# Mutating an antibody Fv against an RHS repeat protein

The target is an RHS repeat protein from Gammaproteobacteria.

Target sequence: IPEGVIRTDDERTHRYHYDSRHRLVHYTRTQYAEPLVESRYLYDPLGRRVAKRVWRRERDLTGWMSLSRKPEVTWYGWDGDRLATIQHDRTRI

Starting Fv, numbered sequentially along each chain: VH: DVQLQESGPGLVKPSQSLSLTCTVTGYSITSGGRWNWIRQFPGNELEWMGYISSSGRTLYNPSLKSRISITRDTSKNQFFLQLNPVTTEDTATYYCARQDKEKGGFDYWGQGTLVTVSA VL: DIKMTQSPSLMSASPGEKVTMTCSASSSVYYVYWYQQKPRSSPKPWIYLTSKLASGVPARFSGSGSGTSYSLTISSMEAEDAATYYCQQNSGGRSTFGAGTKLEIK

All structures and effects on binding here are computed predictions, with nothing measured at the bench.

## 1. VH Gly33

Serine in place of VH Gly33 is predicted to be tolerated. This CDR-H1 position hydrogen-bonds to target Tyr32 through its backbone, which serine can do too. VL Tyr31 loses its bond to the backbone of target Ala33. The starting design remains the running best.

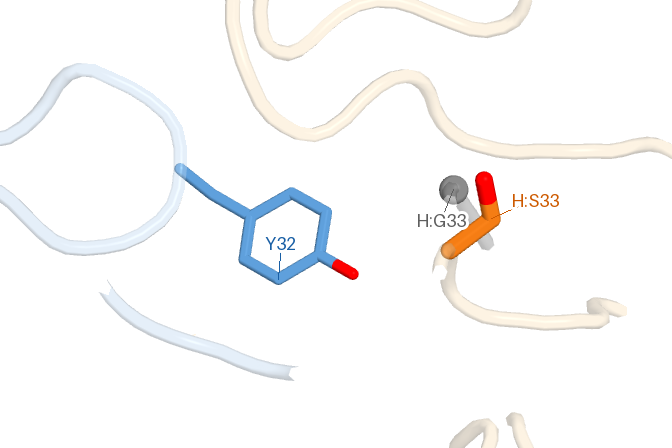
Serine in place of VH Gly33 beside target Tyr32, with the old residue gray, the new one orange and the target blue. Throughout, dashed lines are the polar contacts of just the one model drawn; only those that persist from model to model count as bonds in the text.

## 2. VL Leu49

Isoleucine in place of VL Leu49 leaves predicted affinity about the same. Leucine only grazes target Ala33, whereas isoleucine rests against it. The added contact seems too small to matter, and the mutation is not kept.

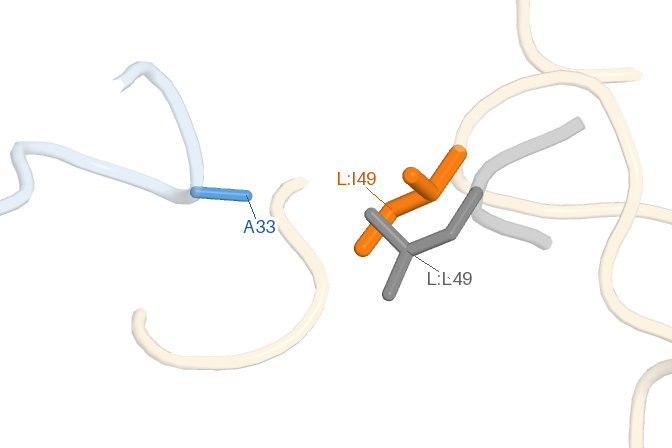
Isoleucine in place of VL Leu49, with target Ala33.

## 3. VL Ser91

Glycine in place of VL Ser91 brings no predicted gain or loss. Both residues merely brush target Glu34, so the serine side chain probably contributes little. The bond from VL Tyr31 to target Ala33 disappears again, and serine stays.

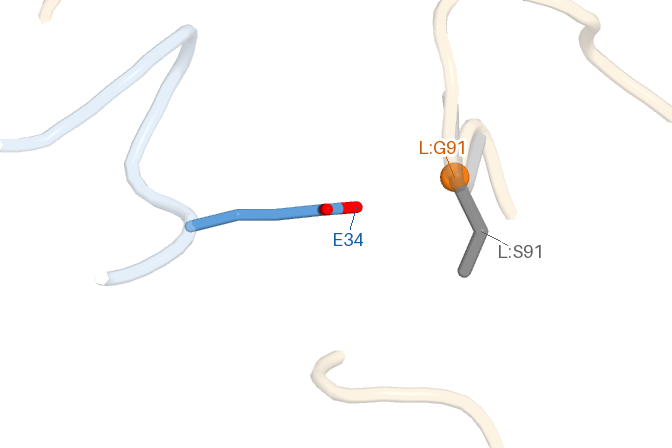
Glycine in place of VL Ser91, with target Glu34.

## 4. VH Ser54 and VH Lys101

Tyrosine in place of VH Ser54, together with proline in place of VH Lys101, is predicted to be damaging. Tyrosine gains packing and a hydrogen bond at target Glu11. Lysine had lain against target Thr8, Glu11 and Tyr32 and bonded to the backbones of Asp9 and Ala33, but proline engages only Tyr32. VH Ser55 also lets go of target Asp10.

The shrunken CDR-H3 footprint could explain the loss, though either mutation may be responsible. Both are dropped.

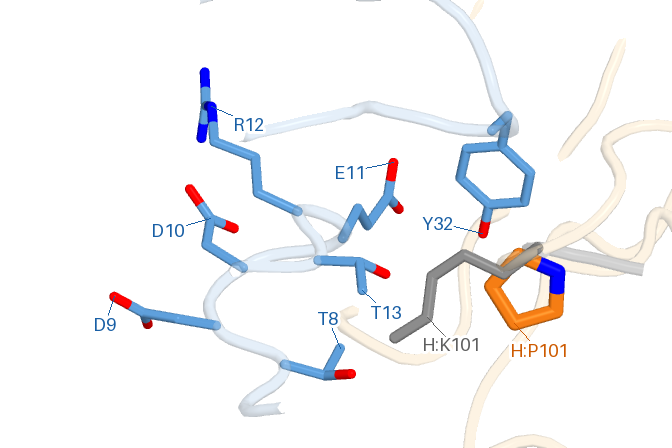
Proline in place of VH Lys101, with target Thr8 through Thr13 and Tyr32.

## 5. VH Gly33 and VL Gly92

With aspartate in place of both VH Gly33 and VL Gly92, predicted affinity hardly moves. Their backbone bonds, to target Tyr32 and Glu34 respectively, survive. VL Asp92 forms a salt bridge with target Arg57 but also sits near the negative Glu34, so attraction and repulsion may cancel. Neither mutation is retained.

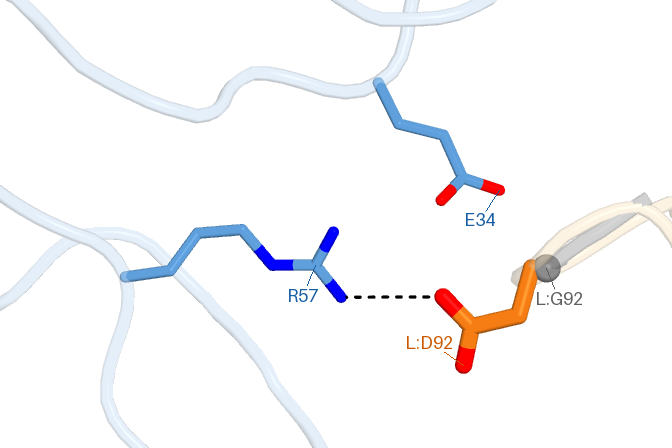
Aspartate in place of VL Gly92, with target Glu34 and Arg57.

## 6. VH Arg34

Isoleucine in place of VH Arg34 gives lower predicted affinity. Arginine supplies a salt bridge to target Glu11 and a backbone hydrogen bond to target Tyr32. Isoleucine touches both residues but makes neither bond, and neighboring VH Gly33 loses its own bond to Tyr32. VH Tyr51 and Arg57 pick up target Glu11, apparently without making up the difference. Arginine stays.

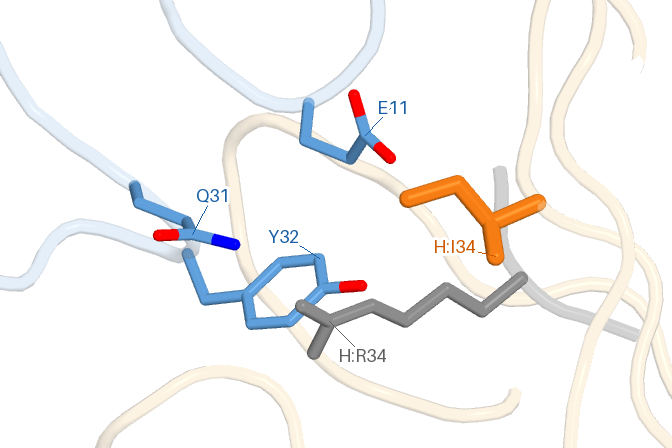
Isoleucine in place of VH Arg34, with target Glu11, Gln31 and Tyr32.

## 7. VL Ser28 and VL Ser91

Alanine in place of VL Ser28 and asparagine in place of VL Ser91 are predicted to be tolerated together. Alanine still leans on target Trp64 but lacks the backbone hydrogen bond, which suggests that bond is dispensable. Asparagine only skims target Glu34 and Trp64. The running best is unchanged.

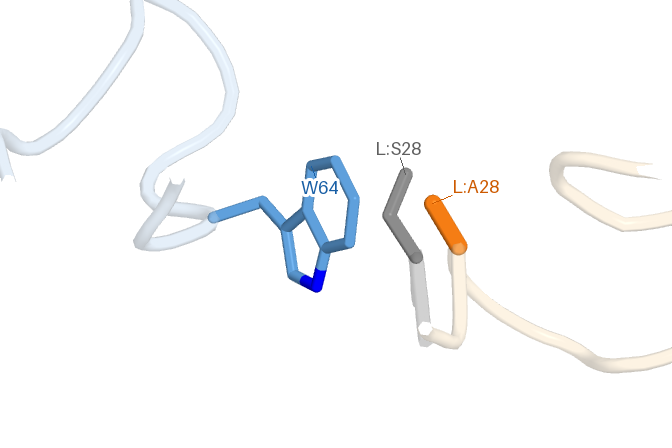
Alanine in place of VL Ser28, with target Trp64.

## 8. VH Lys101 and VL Ser91

Isoleucine in place of VH Lys101, paired with arginine in place of VL Ser91, yields a predicted gain. Unlike proline, isoleucine preserves the packing against target Thr8, Glu11 and Tyr32, and its backbone bonds to that of Tyr32. Arginine reaches much farther than serine, forming a salt bridge with target Asp60, lying against Trp64 and bonding to the Met65 backbone. Meanwhile, target Glu11 trades its salt bridge with VH Arg34 for hydrogen bonds with VH Ser53 and Ser55.

The credit cannot be divided between the mutations. Both enter the new running best.

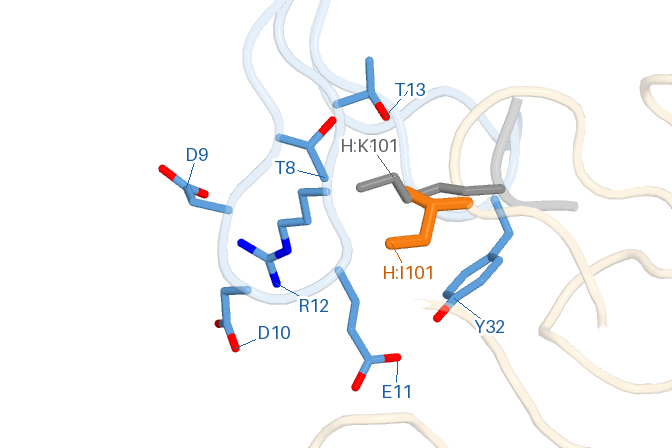
Isoleucine in place of VH Lys101, with target Thr8 through Thr13 and Tyr32.

## 9. VH Ser53 and VH Gly104

Glycine in place of VH Ser53 plus alanine in place of VH Gly104 is predicted to be neutral. Removing the serine hydroxyl costs a hydrogen bond to target Glu11, while the new methyl group meets target Tyr32. VH Arg34 regains its salt bridge to Glu11 as VH Ser55 releases that residue. These exchanges seem to balance, and the candidate is set aside.

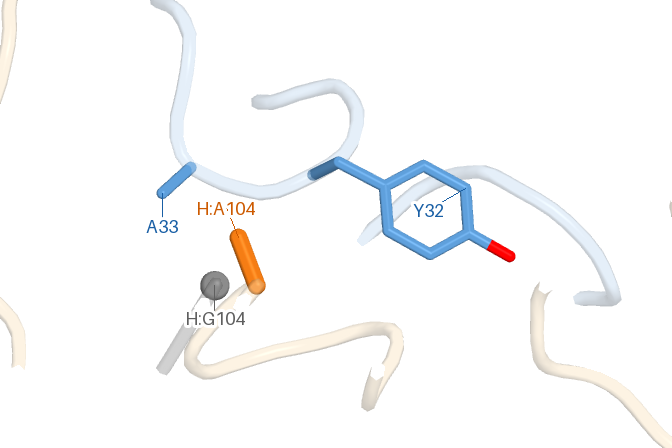
Alanine in place of VH Gly104, with target Tyr32 and Ala33.

## 10. VH Ser55

Arginine in place of VH Ser55 is predicted to be advantageous. Serine hydrogen-bonds to target Glu11, whereas arginine packs against both Asp10 and Glu11 and forms a salt bridge with each. A long, positive side chain plausibly suits these adjacent acids. VH Gly33 and Ile101 also gain contacts with the same target loop.

Because this mutation comes alone, the predicted gain belongs to it. It joins the running best.

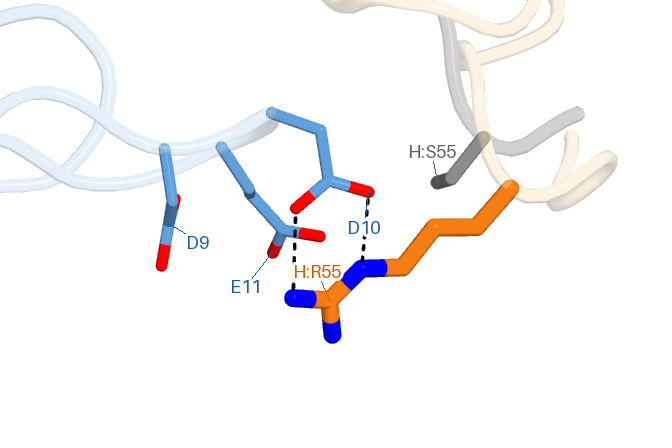
Arginine in place of VH Ser55, with target Asp9, Asp10 and Glu11.

## 11. VL Gly92

Serine in place of VL Gly92 makes little difference to predicted affinity. As with aspartate, the backbone bond to target Glu34 persists, suggesting that the main chain does the work here. Serine adds contact with target Trp64 but is not carried forward.

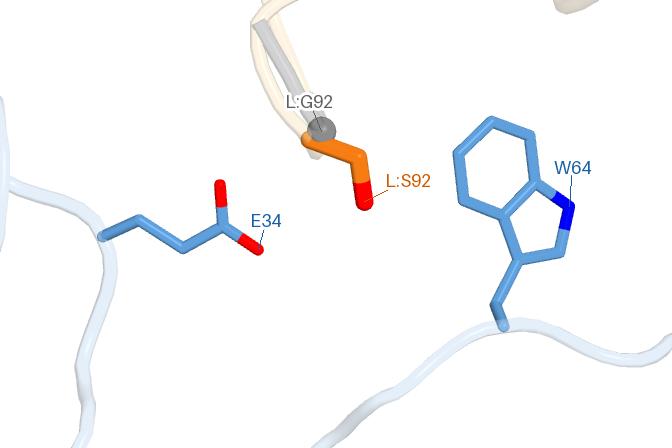
Serine in place of VL Gly92, with target Glu34 and Trp64.

## 12. VH Ser54 and VL Tyr30

Combining tyrosine in place of VH Ser54 with threonine in place of VL Tyr30 produces a predicted loss. In the running best, VH Ser54 bonds to the backbone of target Asp10. Tyrosine exchanges this for contact with Glu11, and VH Gly33 and Ile101 also lose Asp10. The shorter threonine still touches target Pro35 and bonds to Glu34, but no longer reaches the Met65 backbone.

VH Tyr54 also appears in candidate 4, which makes it suspect without isolating its effect. Neither mutation is kept.

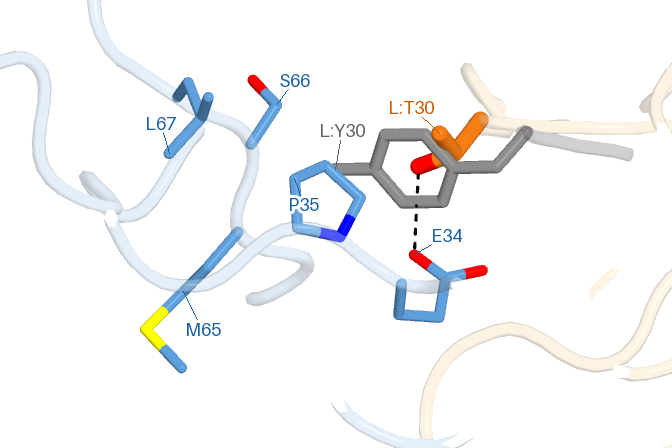
Threonine in place of VL Tyr30, with target Glu34, Pro35 and Met65 through Leu67.

## 13. VH Lys103 and VL Ser28

Aspartate in place of VH Lys103, alongside asparagine in place of VL Ser28, is predicted to be tolerated. VH position 103 scarcely meets the target with either charge. Asparagine and VL Tyr30 gain contact with target Trp64, perhaps offsetting VH contacts lost at target Asp10 and Arg12. The running best stands.

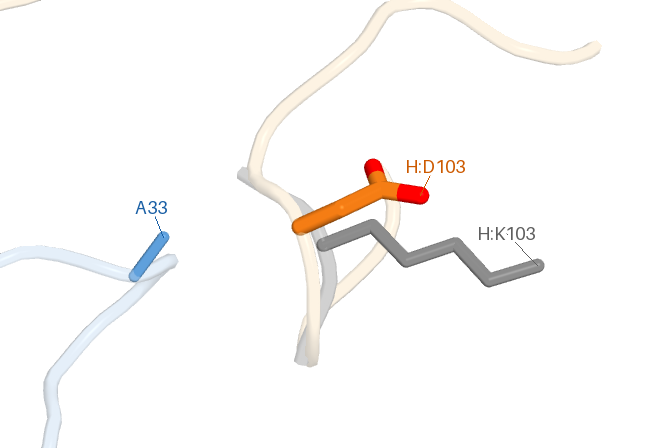
Aspartate in place of VH Lys103, with target Ala33.

## 14. VL Gly93

With alanine in place of VL Gly93, predicted affinity holds steady. Neither residue makes more than glancing contact with target Glu34. VL Tyr30 loses its bond to the target Met65 backbone, so that bond alone may not explain candidate 12. Glycine stays.

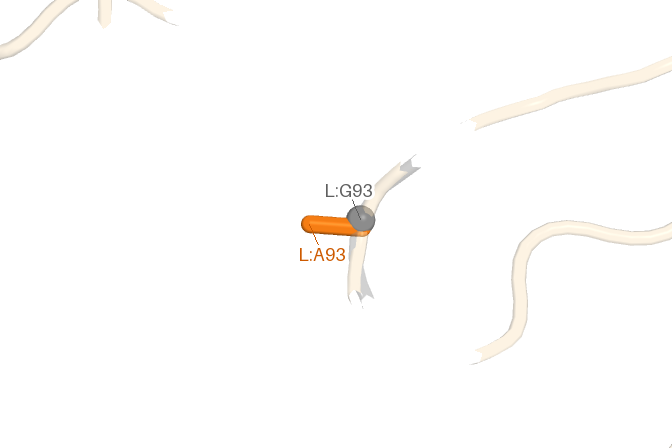
Alanine in place of VL Gly93, with no target residue near enough to draw.

## 15. VH Ser54 and VH Gln99

Asparagine in place of VH Ser54 and phenylalanine in place of VH Gln99 bring a large predicted loss. Beforehand, serine bonds to the target Asp10 backbone and glutamine sits against target Tyr32. The mutated Fv cannot be placed reliably on the target, so there are no new contacts to explain the result. Both mutations are discarded.

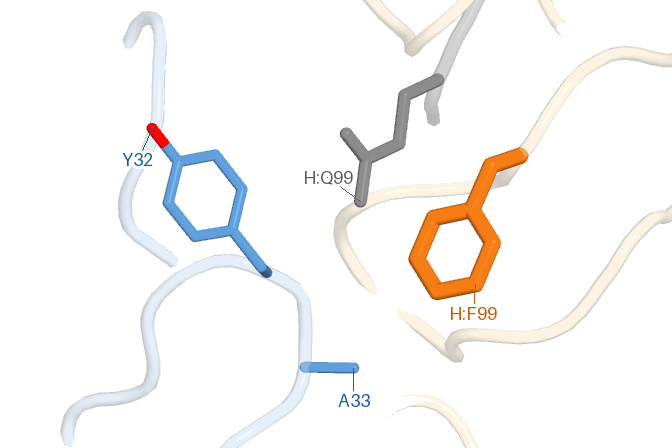
Phenylalanine in place of VH Gln99, with target Tyr32 and Ala33.

## The resulting design

Candidate 10 is the overall best, carrying VH Arg55, VH Ile101 and VL Arg91. Its predicted affinity is higher than that of the starting design, and its interface is modelled with moderate confidence.

Final sequence: VH: DVQLQESGPGLVKPSQSLSLTCTVTGYSITSGGRWNWIRQFPGNELEWMGYISSRGRTLYNPSLKSRISITRDTSKNQFFLQLNPVTTEDTATYYCARQDIEKGGFDYWGQGTLVTVSA VL: DIKMTQSPSLMSASPGEKVTMTCSASSSVYYVYWYQQKPRSSPKPWIYLTSKLASGVPARFSGSGSGTSYSLTISSMEAEDAATYYCQQNRGGRSTFGAGTKLEIK

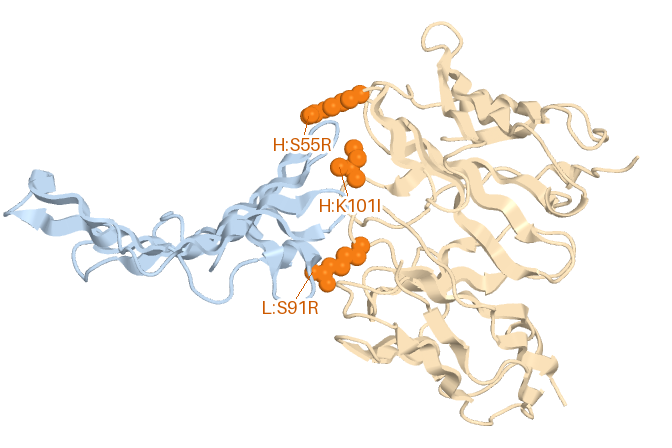
The whole final complex, with the target pale blue, the binder pale orange and the mutated side chains as orange spheres.

## What this target wants

At target Asp10 and Glu11, the predictions favor a long, positive side chain, supplied by VH Arg55. Around target Tyr32, they favor keeping VH Arg34, Gln99 and the backbone bond from Gly33, with a side chain such as isoleucine at VH 101 that also covers target Thr8 and Glu11.

In the favored light chain, Arg91 reaches target Trp64, Met65 and Ser66, although its salt bridge to Asp60 is absent from the final model and its benefit is seen only together with VH Ile101. The aromatic VL Tyr30 and Tyr31 cover target Ala33 through Pro35, and the backbone of VL Gly92 holds Glu34.

The predictions argue against isoleucine at VH 34. They also suggest caution with larger residues at VH 54, phenylalanine at VH 99, proline at VH 101 and threonine at VL 30, though all of these appear only in pairs. Modest changes at positions that bond through their backbone or stay at the fringe are mostly tolerated, but offer no predicted gain.